# A minibinder against an EAL domain protein

The starting design was a 69-residue minibinder directed at an EAL domain-containing protein from Enterobacteriaceae. Its second strand paired with a target strand through backbone hydrogen bonds, while its first helix lay against a target helix and the loop beyond it.

Target sequence: EFGLSSRVDQWVIEHTLAFMDTHRRALPGLRLAINLSPVTLSRSQFPQEVEALLQTYNIEPWQIIFELTENYALSNPELVCQTLEHLRALGCRVAIDDFATGYASYARLKT

Starting binder: MEIIFKFPNFTLVFDDASPDDEDRVKKLAEEFLKSFASKAPDIDDDMYEGFKEALESLDNGEAYFYLDD

The two are predicted to dock like this:
């Protein structure tokens, strides 16, 4: 079942980039934060796939934010570091998601 | 301001939004979710259910927003 999470991640990335490209003039500040599965982070070809998508769609790399859970980052530091360094070299942003609450992803109001 | 729609596997962030952009951004987010939900059912049941729940939240006025400078 490992391939299902990777296919979903890939489909989400591609579908969203196509949407961002279609609407880039109406939503110039639109960014995508994607929660990467451990399966996707383990694929050695993943950074190259991201690069290809950035060349296919007319969006800026800084519009993409890759998130991973703190648990996975701590469990596989060497692999995570290599993958994140590659994604950052492409110009993408990287963030560590807070897994402890699970619901911390809800919106916060700031005044 | 920052408008954020959080889903199970990804987050859409619209940075530098003005209050006047809110309705437009909501309509585009609905368009995205409907397009996504119509094509997602064969990939992952959890992802599909997450999109359906997000659509219901937007329809019920329960969407979450971040206002961030």
């Amino acid at each position: 079942e490992f391939g299902l999470s990777s296919r979903v991640d890939q489909w989400v990335i591609e579908h969203t980039l196509a949407f961002m490209d279609t609407h880039r003039r109406a939503l110039p500040g639109l960014r995508l934060a994607i929660n990467l599965s451990p399966v996707t982070l383990s694929r050695s070809q993943f950074p190259q796939e991201v690069e290809a998508l950035l060349q296919t769609y007319n969006i800026e790399p800084w519009q993409i934010i890759f998130e991973l859970t703190e648990n996975y980052a701590l469990s596989n530091p060497e692999l995570v570091c290599q993958t994140l360094e590659h994604l950052r070299a492409l110009g993408c942003r990287v963030a560590i998601d807070d897994f402890a609450t699970g619901y911390a992803s809800y919106a916060r109001l700031k005044t | 301001m920052e408008i954020i729609f959080k889903f199970p596997n990804f987050t859409l962030v619209f940075d530098d939004a003005s209050p006047d952009d809110e309705d437009r951004v909501k309509k585009l987010a609905e368009e995205f979710l409907k397009s996504f939900a119509s094509k997602a059912p064969d990939i992952d049941d959890d992802m599909y259910e997450g999109f359906k729940e997000a659509l219901e939240s937007l329809d019920n006025g329960e969407a979450y927003f971040y206002l961030d400078d």

Binder residues N9, T11 and V13 bonded to the backbone of target N35, A33 and R31, and binder F32 and F36 covered the target helix from W11 to F19. All structures and outcomes here were computed, not measured in a laboratory. Each round mutated the best design so far, called the reference. Residues belong to the binder unless marked as the target's.

## The paired strand and its neighbours

Round 1 changed F to L at position 14, which rested on target L27 and L30, and I to Q at position 43, which touched target V8. Predicted binding was essentially unchanged, and the reference stayed. L14 kept both leucine contacts and added target G29, while Q43 had no steady partner. An aliphatic side chain apparently could replace the ring here.

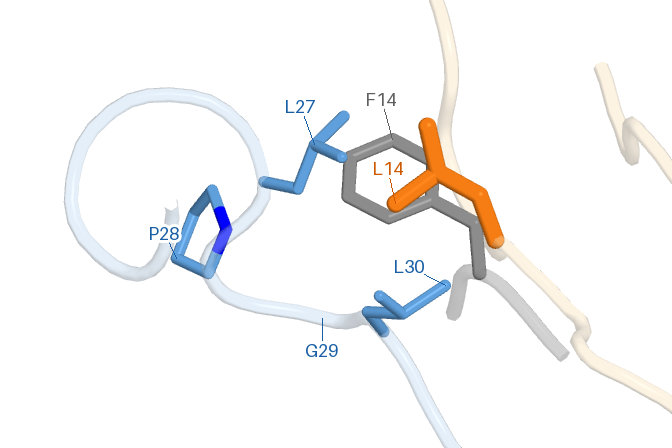
F to L at position 14, with the old side chain gray, the new one orange and target L27, P28, G29 and L30 blue. Throughout, dashed lines are the polar contacts of just the one model drawn; the discussion ignores those that don't recur across predictions.

Round 2 changed F to S at position 14, beside those same leucines, and Y to K at position 66, which lay against target Y106. The pair was expected to reduce affinity and was dropped. The binder could not be placed reliably, so lost hydrophobic packing at either site is only a plausible explanation.

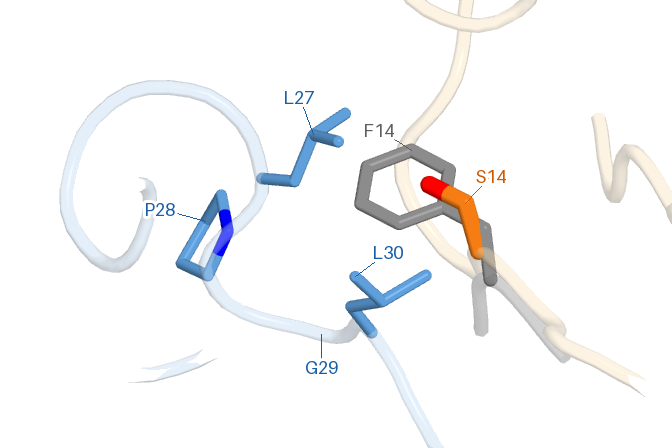
F to S at position 14, beside target L27, P28, G29 and L30.

Round 3 combined K to R at position 6, which grazed target S105; T to S at position 11, paired with target A33; and F to L at position 36, which covered target W11, V12 and H15. By the model, the variant was about as likely to bind as the reference, which remained. The binder shifted: S11 kept the backbone bond, L36 retained target W11 and H15, and R6 made no lasting contact.

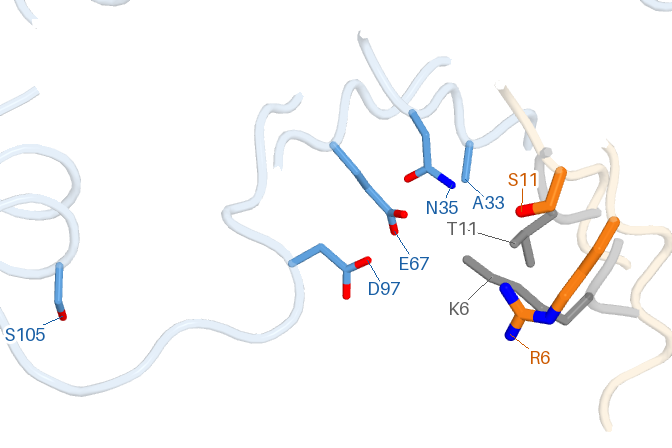
T to S at position 11 and K to R at position 6, with target A33, N35 and S105.

Round 4 changed T to S at position 11, V to I at position 13 and F to Y at position 14. The old residues met target A33, target R31 and the two loop leucines, respectively. This set was predicted to improve binding and became the reference. In a shifted pose, both backbone bonds survived, I13 also packed against target R31, and Y14 added target P28. The extra packing may have helped, though no single mutation can be credited.

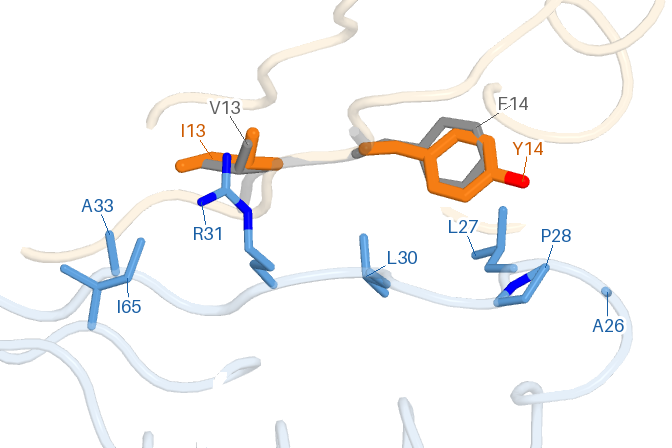
F to Y at position 14 and V to I at position 13, with target L27, P28, L30 and R31.

## The target helix and the strand beside it

Round 5 changed N to K at position 9, backbone-bonded to target N35, and F to L at position 32, which sat on target T16 and F19. The result was expected to be a stronger binder and was carried forward. K9 kept its bond, made another to the same backbone, lay against target V12 and formed a salt bridge with target D9. L32 retained only target F19. Lysine plausibly suited a site offering both nonpolar surface and an acid, although the leucine may also have contributed.

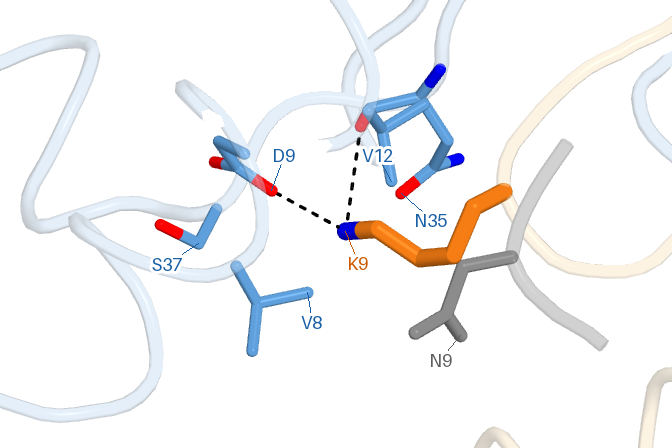
N to K at position 9, with target D9, V12 and N35.

Round 6 made one mutation, F to L at position 36, where the ring touched target W11, V12, H15 and T16. It was expected to enhance affinity and entered the reference. L36 kept target W11 and H15, while F51 reached target W11 and D15 gained a backbone bond to target G29. The smaller side chain may have let its neighbours settle. In round 3, with different companions and an earlier reference, no net benefit had appeared.

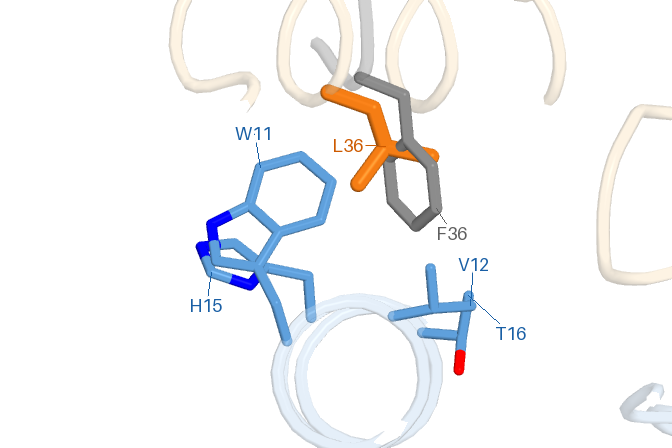
F to L at position 36, with target W11, V12, H15 and T16.

Round 7 changed L to R at position 12, which touched target L30, and F to I at position 51, which touched target W11. The model rated this variant far less likely to bind, and it was discarded. No dependable pose emerged. A charge among nonpolar side chains was probably costly, but the lost ring could also have mattered.

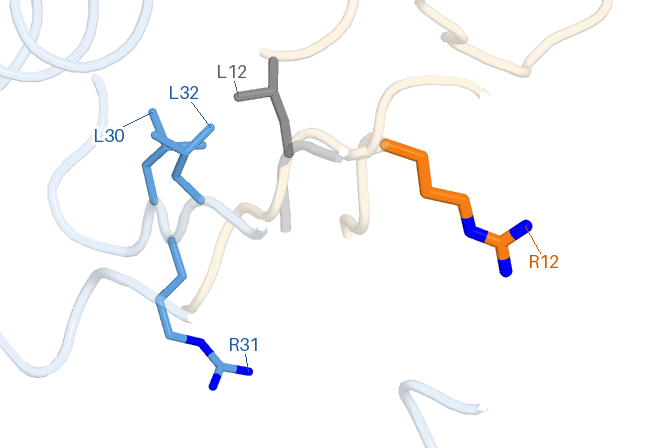
L to R at position 12, laid onto the earlier design's pose, with target L30, R31 and L32.

Round 8 changed E to Q at position 31, at the fringe of target H23, and L to F at position 32, on target F19. Binding was predicted to suffer, so the reference stood. Q31 remained peripheral, while F32 spread over target H15, T16 and F19, and L28 lost target F19. Together with round 5, this suggested that leucine fitted better despite touching less.

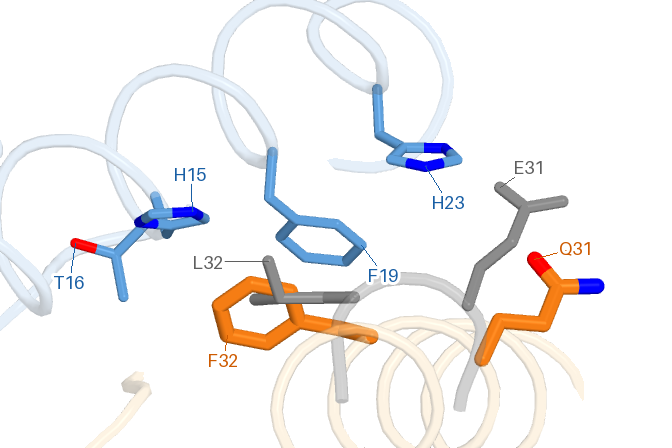
L to F at position 32 and E to Q at position 31, with target H15, T16, F19 and H23.

Round 9 changed L to Y at position 12, next to target L30, and F to V at position 51, next to target W11. A weaker binder was expected, and neither mutation was kept. Y12 hydrogen-bonded to the backbone of target T16 and touched target F19, M20, L30 and L32, while V51 still met target W11. However, Y14 and D15 lost target G29, and V25 lost target L27. The bulky tyrosine may have levered the binder away from that loop.

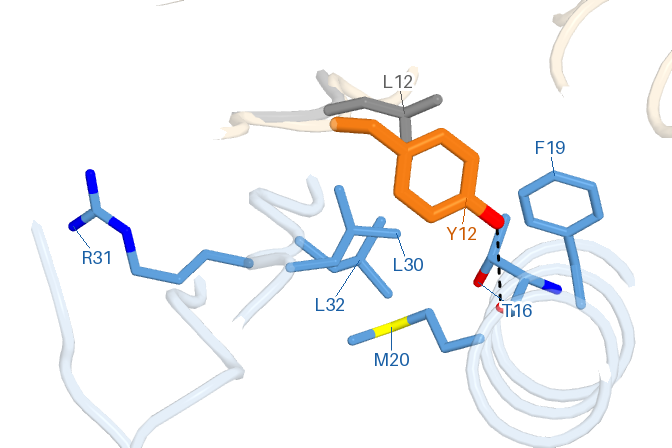
L to Y at position 12, with target T16, F19, M20, L30 and L32.

Round 10 changed A to V at position 40, which only brushed target W11. This was predicted to impair binding and was not retained. V40 packed against the tryptophan and E31 bonded to target H23, but D15 lost its bond to target G29. The branched side chain may have crowded the interface, and valine also favors helices less than alanine does.

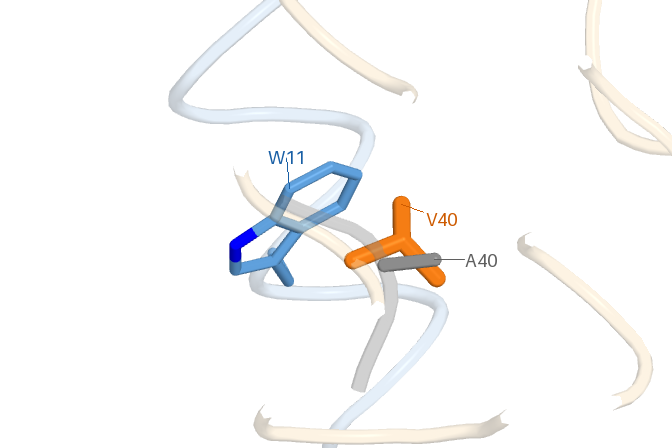
A to V at position 40, beside target W11.

## From the target loop to the tryptophan

Round 11 changed F to Y at position 10, nestled against target V12, T16 and L32, and Y to L at position 14, on target L27, G29 and L30. The pair was expected to reduce affinity sharply and was rejected. Y10 traded target T16 for target I34, L14 kept only target G29, and K9, L12 and D15 lost contacts. Since leucine at position 14 was tolerated in round 1, the new hydroxyl in a largely nonpolar site was the likelier cause, though the background differed.

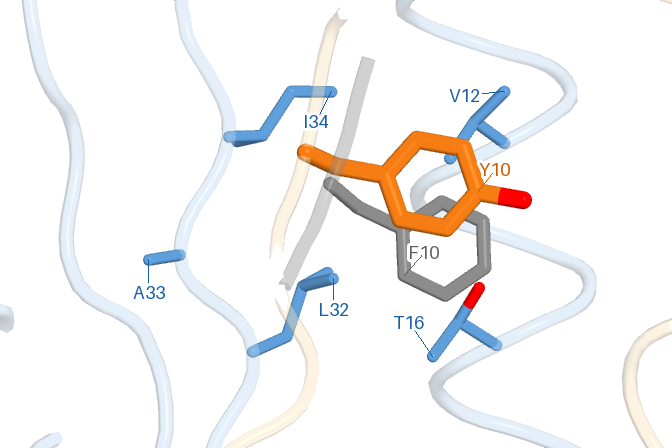
F to Y at position 10, with target V12, T16, L32 and I34.

Round 12 combined L to E at position 28, which touched target F19, H23 and L27; I to L at position 43, which skimmed target L4 and R7; and E to I at position 56, which had no steady partner. By the model, binding became less likely, and the reference held. E28 kept only target L27, L43 reached target W11, and I56 stayed unengaged. Placing a carboxylate on a mostly hydrophobic patch may explain the decline.

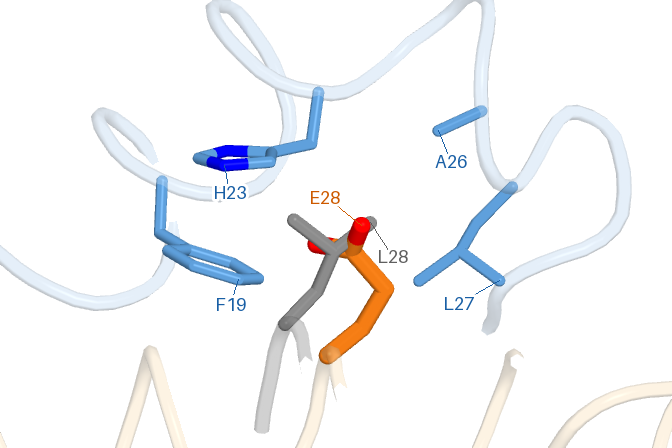
L to E at position 28, with target F19, H23, A26 and L27.

Round 13 changed A to M at position 29, scarcely in reach of target F19, and M to L at position 47, on target V8. Predicted binding improved, making this the new reference. M29 packed against target F19 and L47 against target W11, while F10 gained target I34 and L12 gained target L32. These additions apparently outweighed the loss of target G29 by Y14 and D15, and of target F19 by L28.

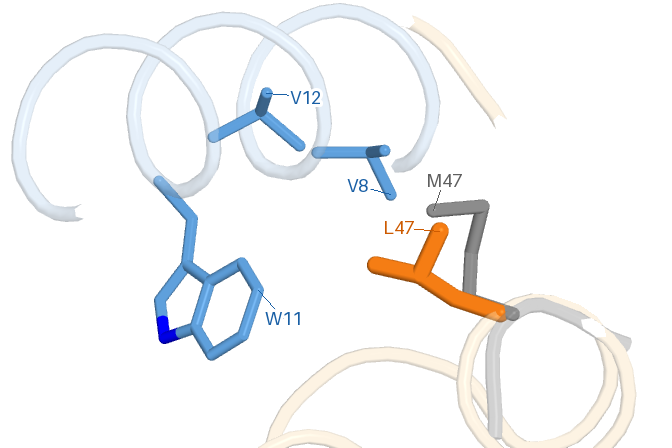
M to L at position 47, with target V8, W11 and V12.

## The binder's loops and the rim

Round 14 changed P to L at position 8, a loop residue with no stable target contact. The variant was expected to be a much weaker binder and was set aside. L8 found no partner either, but K9 lost target V12, and I43 and D44 lost target V8. Proline's restricted backbone may have shaped the turn leading into the paired strand.

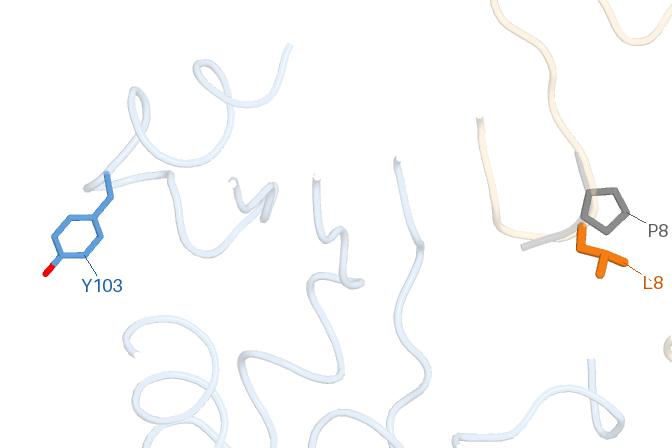
P to L at position 8, with target Y103.

Round 15 changed P to N at position 8, in that same loop, and I to Q at position 13, which both bonded to and leaned on target R31. These mutations were predicted to impair binding severely and were dropped. The pose moved, N8 remained free of the target, and Q13 kept only its backbone bond. A second setback without proline supported a structural role for it, though glutamine may have shared the cost.

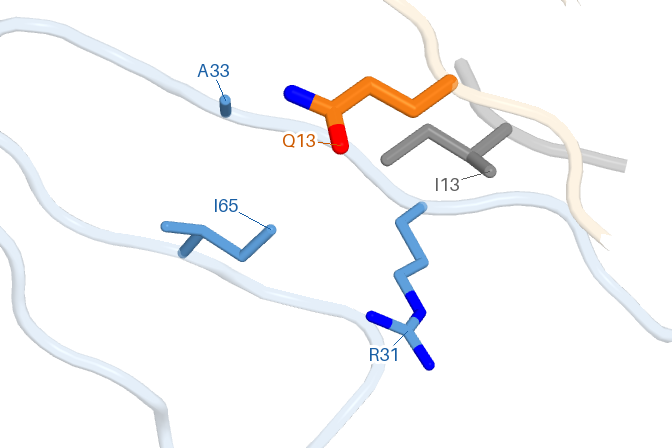
I to Q at position 13, with target R31, A33 and I65.

Round 16 changed K to N at position 27, which lacked a steady contact, and L to E at position 28, on target L27. The model made binding far less likely, leaving the reference in place. N27 stayed unengaged, while E28 hydrogen-bonded to target H23 and touched target A26 and L27. The contacts alone did not explain this; as in round 12, partly burying a charge may have been costly.

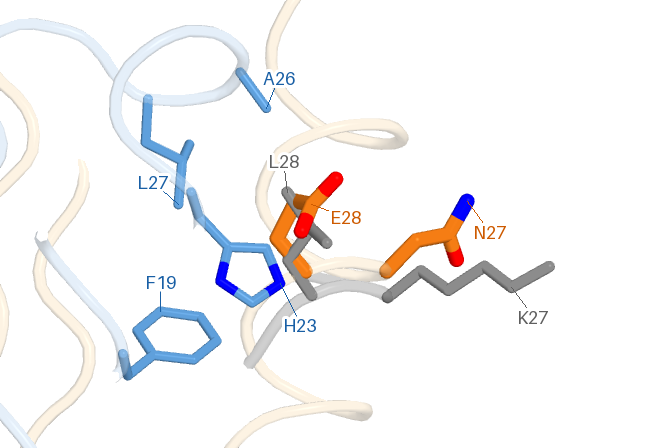
L to E at position 28 and K to N at position 27, with target F19, H23, A26 and L27.

Round 17 changed E to M at position 31 and E to N at position 62, which grazed target H23 and K110, respectively. A large reduction in affinity was expected, and neither was adopted. M31 only brushed target F19 and H23, N62 had no partner, and K9 and V25 lost packing. Removing two acids might have weakened electrostatic attraction, but the cause was unclear.

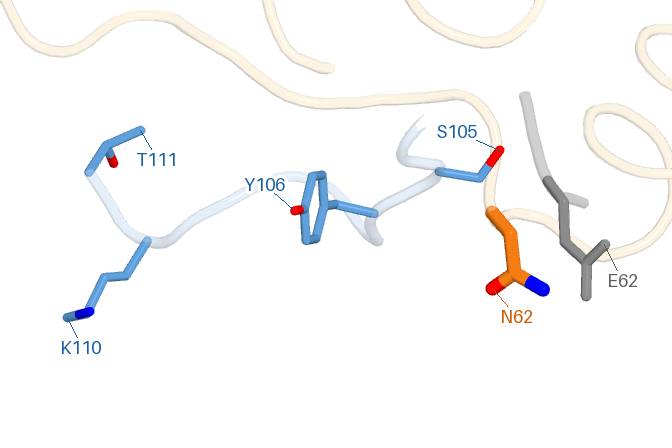
E to N at position 62, with target S105, Y106, K110 and T111.

Round 18 changed G to W at position 61, a loop residue with no persistent target contact. Predicted binding was greatly impaired, and the reference was retained. W61 did not engage the target either; K9 lost target V12, while Y14, L28 and K39 gained contacts. The loop may have needed a backbone shape readily available only to glycine.

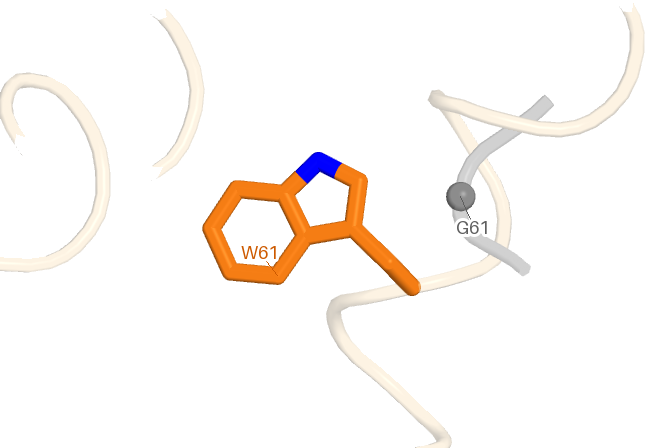
G to W at position 61, with no target residue close enough to be drawn.

## The interface as a whole

The best design came from round 13 and was, by the model, far more likely to bind than the start, with a confidently predicted interface. It carried K9, S11, I13, Y14, M29, L32, L36 and L47 from rounds 4, 5, 6 and 13.

Final binder: MEIIFKFPKFSLIYDDASPDDEDRVKKLMEELLKSLASKAPDIDDDLYEGFKEALESLDNGEAYFYLDD

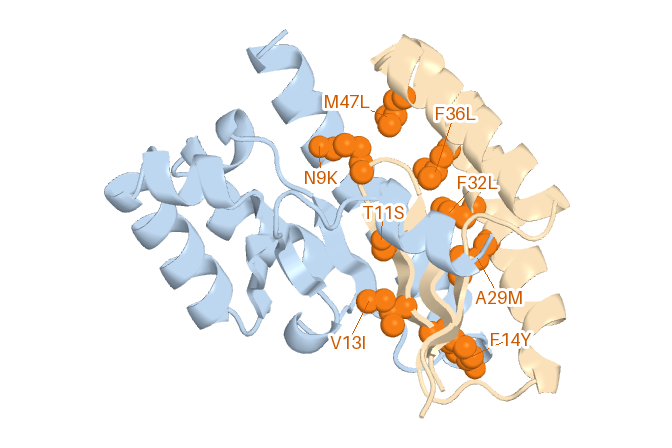
The final complex, with the target pale blue, the binder pale orange and side chains that differ from the start as orange spheres.

The predictions favored a binder whose positions 9, 11 and 13 paired with the backbone of target N35, A33 and R31. Around that pairing they favored lysine at 9 for target D9, acids at 2 and 15 for target R31, and hydrophobic packing: F10 against target V12, T16, L32 and I34, L12 against target L30 and L32, I13 along target R31, and Y14 over target L27 and L30.

On the helices they favored mainly aliphatic side chains, with L28 on target L27, M29 and L32 on target F19, and L36 and L47 joining F51 around target W11, while position 40 stayed small. They disfavored variants with polar or charged groups at 10, 12 or 28, added bulk at 32, 36 or 40, or the joint loss of E31 and E62. They also favored keeping P8 and G61, although neither made steady contact with the target.